# Editing a nanobody against a Prevotellaceae ABC transporter

A glutamate just short of the target's C-terminus met all three binding loops (CDRs) of the starting nanobody. It sat on a strand beside a short helix in an ABC transporter from Prevotellaceae, whose sequence here may be a single domain.

Target: MLELNDVVVEGASKTVSMMAKEGEVTCLTGDSREVRSHLLLAMLGLSPVRSGFISIDGEPLNRQTVKTLRRMMAYVPEELVADGEVTVYEPPTVQEVFEWKENRDAAISNGLLEEEIRRTMAPRKKAQLLAVAVLRKRPILLVDQPHVLSADYLRQQARDGHIVIVSSDDEEILRVSDNVIEL

Starting nanobody: QVQLVESGGGLVQAGGSLRLSCAASGRTSNFFAMAWFRQAPGKEREFVAAVIRGRTPVYADSVKGRFTISRDNAKNTVFLQMNSLKPEDTAVYYCAASLGTFSRDANNENYYWGQGTQVTVSS

Computed backbone of the complex, before any changes:
């Protein structure tokens, strides 16, 4: 379970309190896309929390815990490649990808998602890094304004037991969301 | 104080229709979400349909294509048009409203609740 308790991030005009559970899709909507992105990055400990606190399974997110708690999370940014560089936080090595048969098999079966990635990210390796980041089976999936990950895909990740938090104004994502938080 | 008052329940034959309404009164008039839930005897309260500010309505899979939710934003009133009713739709239907969140989970602490209206669908 990921909890926000009266959290204020950069650019925000109000506090956010929420609880994101395993098996559920939680959608952040409204306000500016930048505030929603700052909130996702704050869950990773990569953007400041000006007030309030974040906890994961009762463990507060702080300077002492952040590296350990971040390993529970997979983050998919809106732009997978910016200025020729991969934007996925802590992209896996090729060796890490090949350690898991499920990652190899899932990368092959996700051809439709990769087609969208190829339109925005020419290199095949960058598409594989995205697929692996999403398929790491980390407990918490954070997704910022998805263009290539479908609503059905996000719902299936929740059904597989993940905590799924997505920033989106897309009606299809709202339709599959268990919780919607207006920022 | 917010009060939600449901109306329009009753007894109907299978295949029939009913229209539920829920009027909100009190201090606040700008709910982010208004929703219908239902509870059959011996079961948990389950999500039926919702209107979320500025968005297309959302429905439980069991009612898609048969039920239509709508909202009169000026009056904080929500309606549930229930068509092609089945015996398994028999339940107490509850109106819910929330200021800043929506959840399909009836245990959402941010919901104001009505007292409910009985819908009975006979075969």
């Amino acid at each position: 379970m990921l909890e926000l308790n009266d959290v204020v991030v950069e650019g925000a005009s109000k506090t956010v309190s929420m609880m994101a559970k395993e098996g559920e899709v939680t959608c952040l909507t409204g306000d500016s896309r930048e505030v929603r992105s700052h909130l996702l990055l704050a869950m990773l400990g990569l953007s400041p929390v000006r007030s309030g606190f974040i906890s994961i399974d009762g463990e507060p997110l702080n300077r002492q815990t952040v590296k350990t708690l971040r390993r529970m999370m997979a983050y998919v940014p809106e732009e997978l490649v910016a200025d020729g560089e991969v934007t996925v936080y802590e992209p896996p090595t090729v060796q890490e990808v090949f350690e898991w048969k499920e990652n190899r098999d899932a990368a092959i079966s996700n051809g439709l998602l990769e087609e969208e990635i190829r339109r925005t990210m020419a290199p095949r390796k960058k598409a594989q890094l995205l697929a692996v980041a999403v398929l790491r089976k980390r407990p918490i999936l954070l997704v910022d304004q998805p263009h290539v990950l479908s609503a059905d895909y996000l719902r299936q990740q929740a059904r597989d037991g993940h905590i799924v938090i997505v920033s989106s104004d897309d009606e299809e994502i709202l339709r599959v969301s268990d919780n919607v938080i207006e920022l | 104080q917010v009060q939600l008052v449901e109306s329009g329940g009753g007894l109907v034959q299978a295949g029939g229709s009913l229209r539920l309404s829920c009027a909100a009164s009190g201090r606040t008039s700008n709910f982010f979400a208004m929703a219908w839930f239902r509870q059959a005897p011996g079961k948990e309260r389950e999500f039926v349909a919702a209107v979320i500010r500025g968005r297309t309505p959302v429905y439980a899979d069991s009612v898609k294509g048969r039920f239509t939710i709508s909202r009169d934003n000026a009056k904080n009133t929500v309606f549930l048009q229930m068509n092609s009713l089945k015996p398994e739709d028999t339940a107490v239907y509850y109106c819910a409203a929330s200021l800043g969140t929506f959840s399909r989970d009836a245990n959402n602490e941010n919901y104001y609740w009505g007292q409910g209206t009985q819908v009975t669908v006979s075969s």

All structures and binding effects below were computed, and only experiments could confirm them. Numbering runs sequentially along each chain, without an antibody scheme. Each mutant was compared with its parent, the best design up to that point.

At the start, the binder's CDR3 paired backbone to backbone with the target's strand, CDR1 rested on target V180 and E182, and CDR2 faced the helix.

## G to R at position 100

Changing G to R at position 100 in CDR3 raised predicted affinity. Glycine had offered only a backbone hydrogen bond with target E182. Arginine kept it, added bonds to the target backbone at T15 and E182, and lay against target K14. These gains apparently outweighed the proximity of two positive charges, and the mutant became the parent.

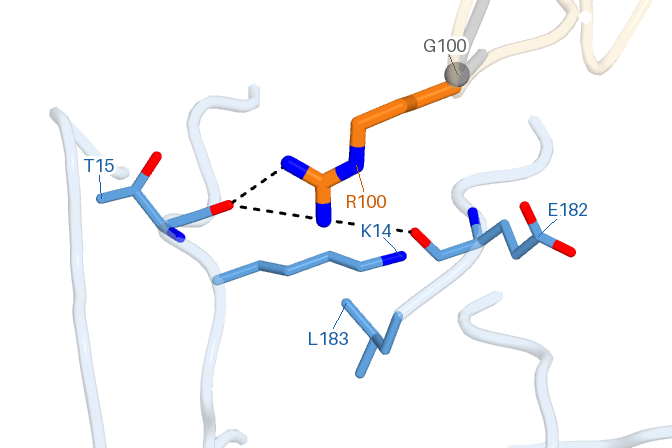
G to R at position 100, with the old residue gray, the new one orange, and target K14, T15, E182 and L183 blue. Only one of the repeated predictions is pictured each time, with dashes for its possible hydrogen bonds; some don't hold up in repeat predictions, and the text doesn't count them.

## F to K at position 32, R to K at position 100

Predicted affinity fell sharply with F to K at position 32 in CDR1 and R to K at position 100. The parent's F32 had covered target V180 and E182, while its R100 bonded to the target backbone. The mutant could not be placed reliably, and neither edit could be blamed alone.

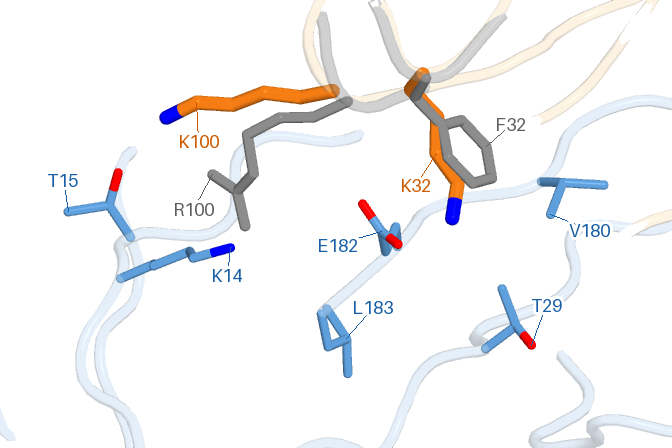
Lysines at positions 32 and 100, overlaid on the parent's pose near target K14, V180 and E182.

## F to N at position 32

On its own, F to N at position 32 had a strongly negative predicted effect. No dependable complex emerged, but a small polar amide was probably a poor replacement for a ring lying on target V180.

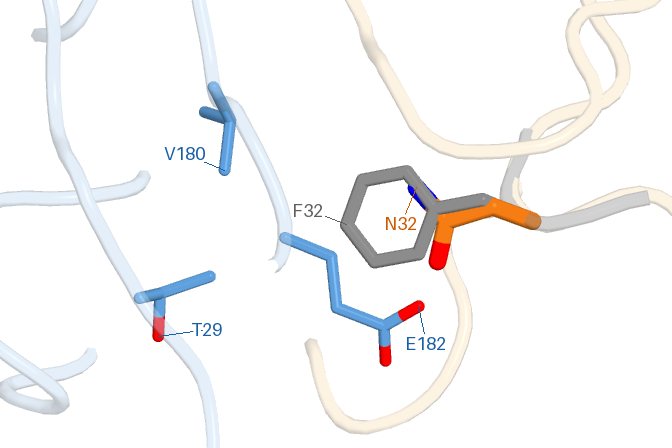
F to N at position 32, overlaid on the parent's pose near target T29, V180 and E182.

## R to Q at position 55

With R to Q at position 55 in CDR2, predicted affinity fell steeply. Arginine had hydrogen-bonded to target T29, formed a salt bridge with D169 and leaned on L174. The mutant's binding mode was uncertain, though shorter, neutral glutamine plausibly served this acidic patch less well.

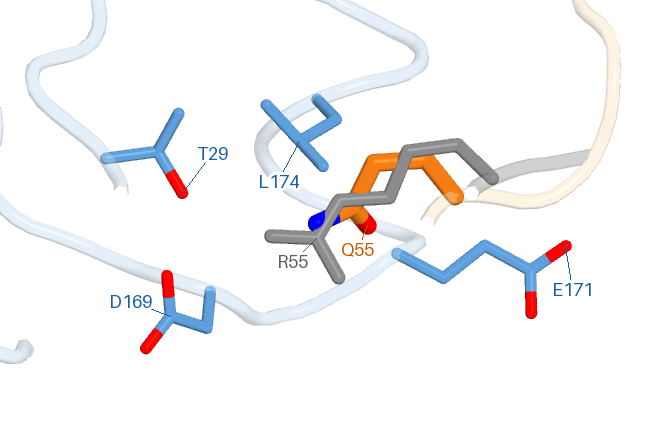
R to Q at position 55, beside target T29, D169, E171 and L174.

## F to Y at position 32, S to L at position 103

Pairing F to Y at position 32 with S to L at position 103 greatly lowered predicted affinity. Leucine could not reproduce the CDR3 serine's side-chain hydrogen bond to target N179, and tyrosine added a hydroxyl to the ring that had covered target V180. Without a trustworthy structure, the cause stayed open.

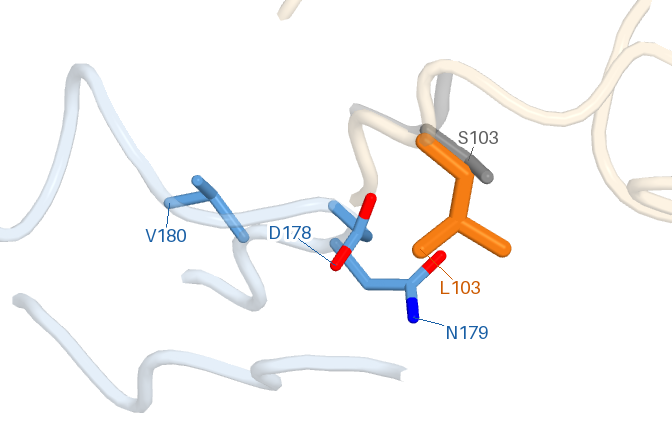
S to L at position 103, overlaid on the parent's pose near target D178, N179 and V180.

## T to V at position 56, L to Q at position 99

The predicted effect of T to V at position 56 in CDR2, with L to Q at position 99 in CDR3, was strongly positive. Threonine had hydrogen-bonded to target E171, whereas valine, similar in shape but nonpolar, nestled against E171 and R175 on the target's helix. Glutamine only grazed target E182, where leucine had made no lasting contact.

Binder F32 also gained contact with target T29, while binder R53 lost its salt bridge to target E182 and binder R55 released target T29 and D169. Better packing may have outweighed these polar losses, although the edits were never separated. Both were carried forward.

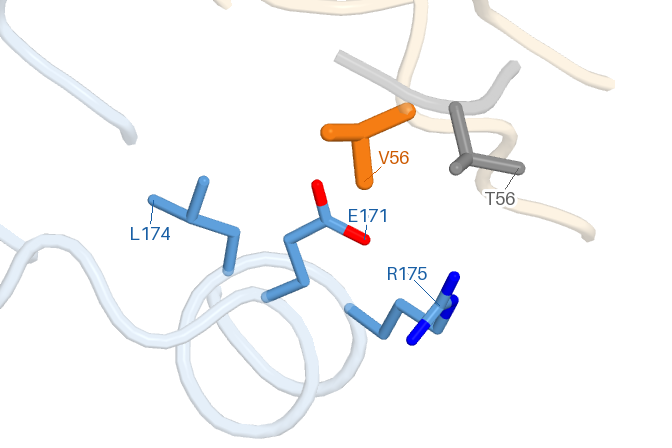
T to V at position 56, beside target E171, L174 and R175.

## V to K at position 56

Predicted affinity fell far below the new parent's after V to K at position 56. Lysine still touched target E171 but lost R175, and binder F32 left target T29. The earlier polar contacts of binder R53 and R55 returned without making up the difference. A long, positive side chain probably fitted poorly beside the target's arginine.

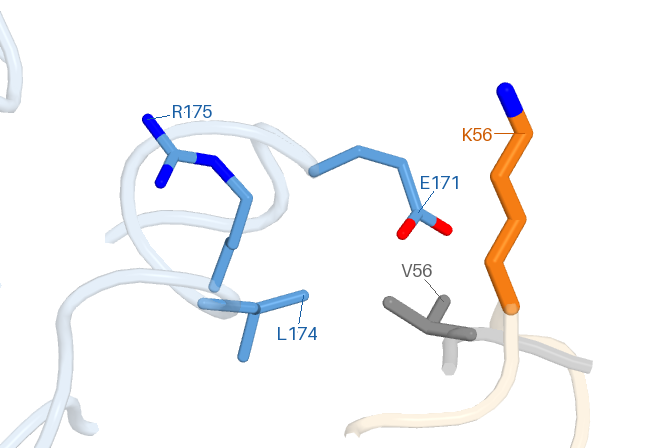
V to K at position 56, with target E171, L174 and R175.

## R to A at position 104

Trimming R to A at position 104 in CDR3 had a large negative predicted effect. Arginine had lain along target D178 and bonded to the target backbone at R175 and S177, near the helix's end. Alanine has no such reach, which may explain why no convincing complex was found.

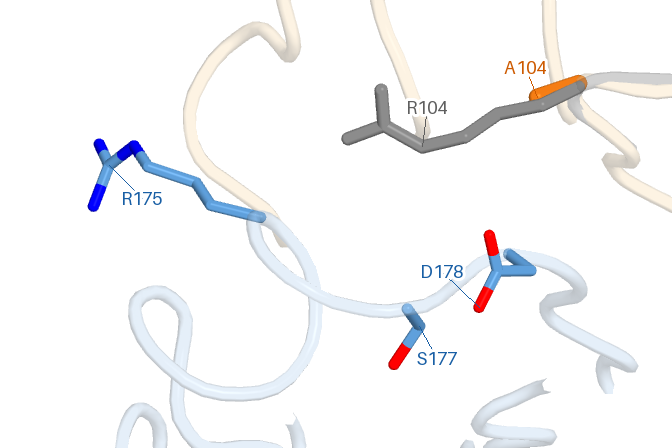
R to A at position 104, overlaid on the parent's pose near target R175, S177 and D178.

## F to K at position 102

F to K at position 102 in CDR3 cut predicted affinity severely. Phenylalanine had both paired with the backbone of target V180 and pressed against that residue. The mutant's placement was unresolved, but since lysine can make the same backbone bond, the likely problem was exchanging a ring for a charge.

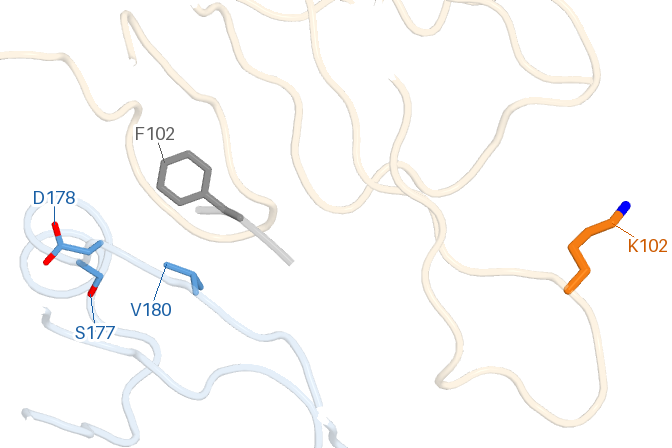
F to K at position 102, overlaid on the parent's pose near target S177, D178 and V180.

## R to Y at position 55, S to D at position 103

Together, R to Y at position 55 and S to D at position 103 had a negative predicted effect. Tyrosine touched target E171 without arginine's salt bridge, and aspartate touched target N179 without serine's hydrogen bond. Either loss could have mattered, despite a new contact between binder V56 and target L174.

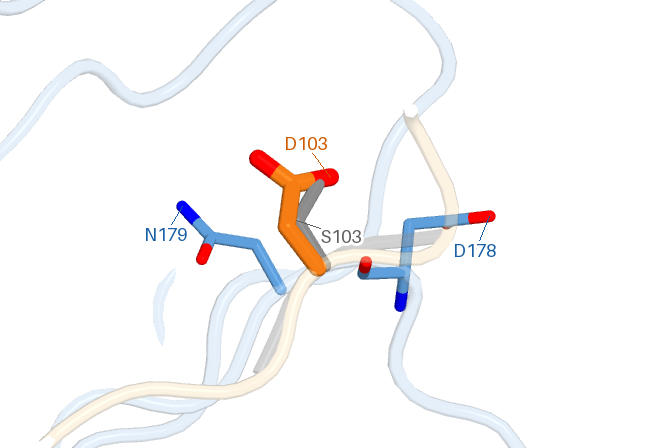
S to D at position 103, beside target D178 and N179.

## F to R at position 32

Predicted affinity fell heavily with F to R at position 32. The ring had spanned target T29, V180 and E182, and the mutant found no reliable fit. Although arginine might have paired with that glutamate, the spot seemed to need nonpolar surface more than a complementary charge.

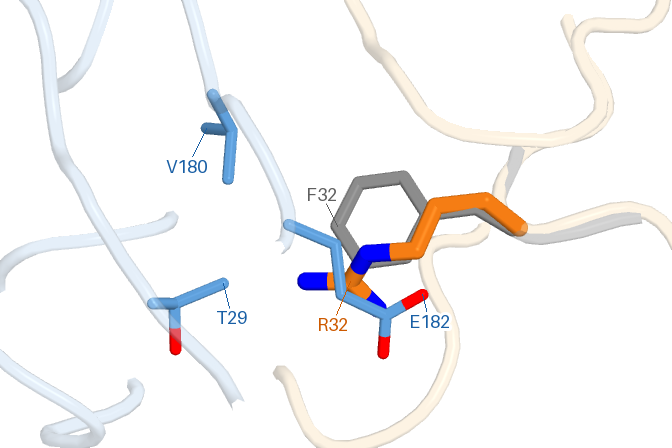
F to R at position 32, overlaid on the parent's pose near target T29, V180 and E182.

## F to I at position 32, R to S at position 53

Combining F to I at position 32 with R to S at position 53 in CDR2 left predicted affinity about level. Of the ring's target contacts, isoleucine kept only E182. Serine gave up arginine's bonds to target D169 and merely brushed L174. New packing of binder V56 and V58 on the target's helix may have compensated. The parent was retained.

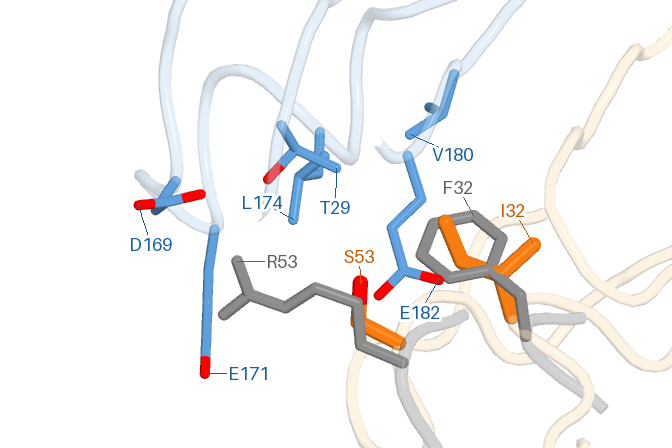
F to I at position 32 and R to S at position 53, near target D169, L174, V180 and E182.

## R to G at position 100

Reverting R to G at position 100 had essentially no predicted effect. Contacts with target K14 and T15 disappeared, the backbone bond with target E182 survived, and binder V56 reached target L174. Arginine's earlier advantage thus seemed to depend on the surrounding sequence. The parent kept R100.

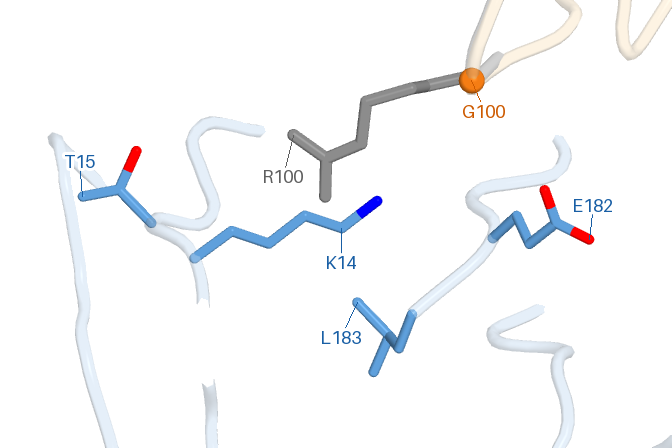
R to G at position 100, with target K14, T15, E182 and L183.

## F to Y at position 32, T to M at position 101

A steep fall in predicted affinity followed F to Y at position 32 with T to M at position 101. The CDR3 threonine had sat against target I181, and the ring against target V180 and E182. Longer methionine may have crowded the paired strands, but no credible structure was available to apportion blame.

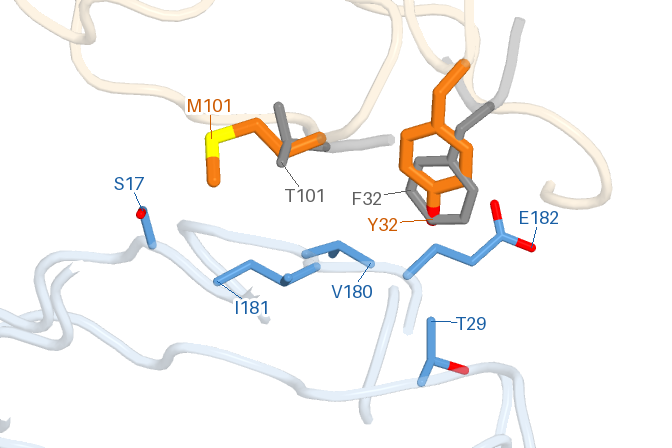
F to Y at position 32 and T to M at position 101, near target V180, I181 and E182.

## V to Y at position 58

For V to Y at position 58 in CDR2, the predicted effect was strongly negative. Valine had only skimmed target L174 and R175, while tyrosine lay on both and bonded to the L174 backbone. However, binder V56 lost target R175, suggesting that the bulky ring displaced a more useful contact.

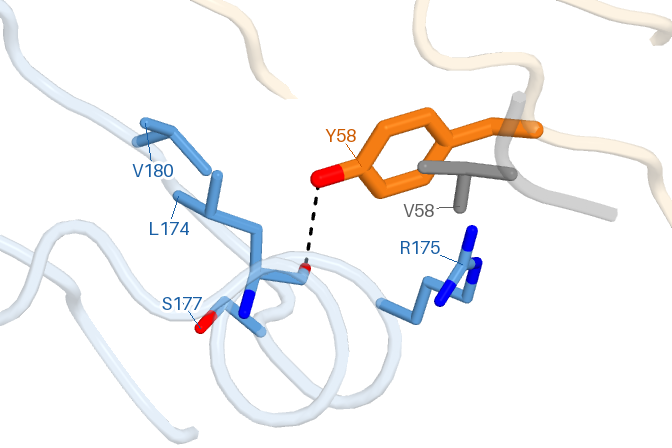
V to Y at position 58, beside target L174, R175, S177 and V180.

## P to T at position 57

Predicted affinity rose with P to T at position 57 in CDR2. Both residues scarcely reached target R175, so direct contact did not explain the gain. Removing proline's backbone constraint perhaps let the loop settle, as binder V56 now also met target L174. This mutant became the parent.

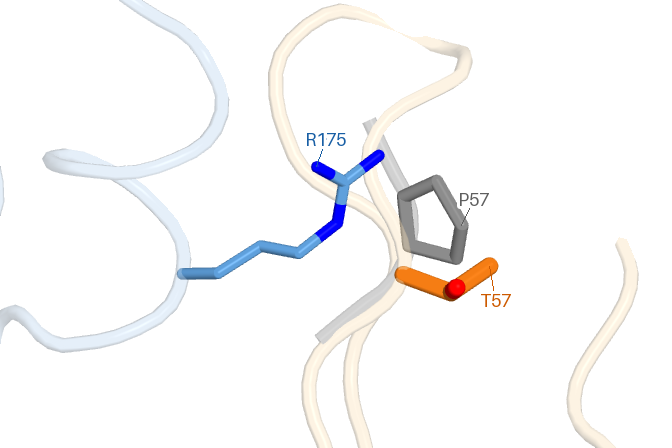
P to T at position 57, beside target R175.

## F to Y at position 32, R to S at position 53

Predicted affinity held roughly steady with F to Y at position 32 and R to S at position 53, and neither was kept. Tyrosine retained target V180 and E182 but not T29. Serine lost arginine's bonds to target T29 and D169, while the backbone of binder T57 gained one to target R175. This tolerance hinted that the earlier tyrosine mutants suffered from their accompanying edits, although their parents differed.

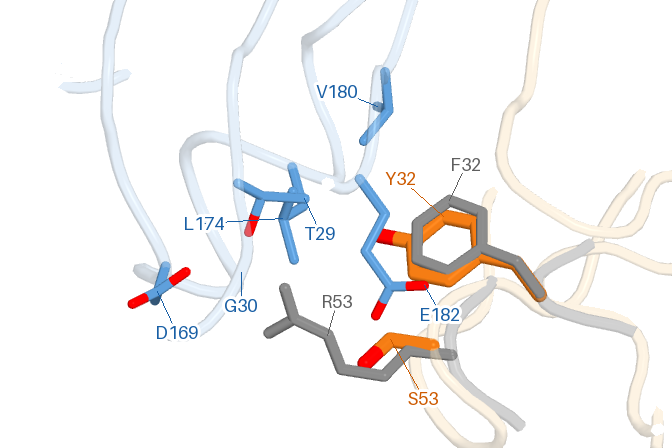
F to Y at position 32 and R to S at position 53, near target T29, D169, V180 and E182.

## V to I at position 56, D to N at position 105

The predicted effect of V to I at position 56 with D to N at position 105 in CDR3 was about neutral. Isoleucine held target E171 and R175 but not L174, and asparagine lost aspartate's salt bridge to target K21. Binder R100 also shed a bond to target E182. New contacts from binder R53, T57 and V58 possibly balanced these losses, and the parent stood.

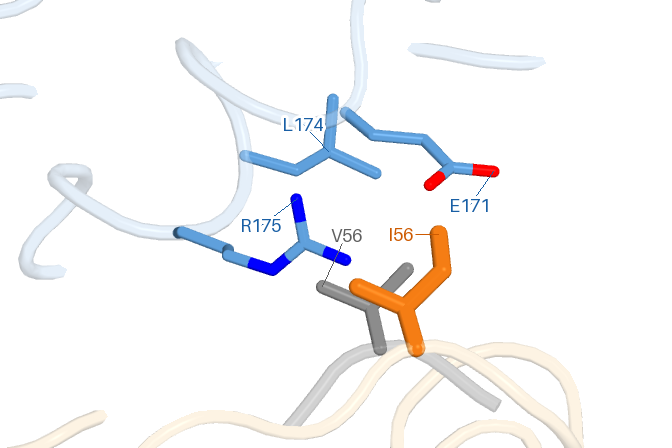
V to I at position 56, beside target E171, L174 and R175.

## The resulting design

The best design combined T to V at position 56, P to T at position 57, L to Q at position 99 and G to R at position 100. Its interface was confidently modelled, and its predicted affinity was far above the starting nanobody's.

Final nanobody: QVQLVESGGGLVQAGGSLRLSCAASGRTSNFFAMAWFRQAPGKEREFVAAVIRGRVTVYADSVKGRFTISRDNAKNTVFLQMNSLKPEDTAVYYCAASQRTFSRDANNENYYWGQGTQVTVSS

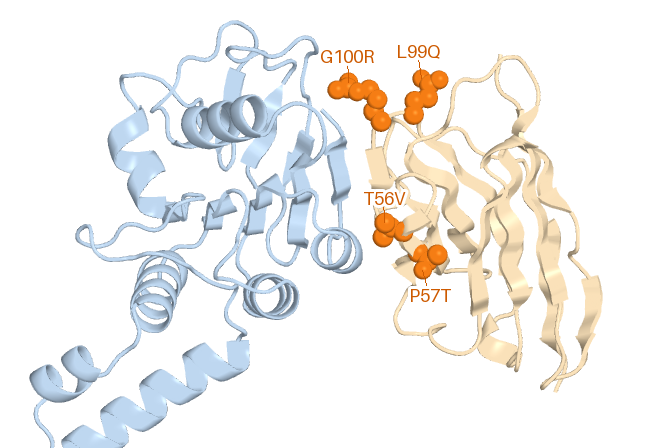
The final complex, with the target pale blue, the binder pale orange and side chains that differ from the start as orange spheres.

## What this target wanted from a binder

The predictions favored a CDR3 paired with the target's terminal strand, with binder F102 covering target V180 and binder R104 reaching the backbone at the helix's end. Small, polar T101 and S103 looked worth keeping in the binder, though they were only changed alongside other edits. Binder position 32 favored a sizeable, largely nonpolar side chain over lysine, arginine or asparagine.

Against the target's helix, the predictions favored a branched nonpolar residue at binder position 56, threonine over proline at 57, and arginine at 55 near the acidic patch. Lysine at 56 and a bulky ring at 58 were choices to avoid. Binder R53, R100 and D105 appeared more negotiable, since each was replaced in some mutant with little change in predicted affinity.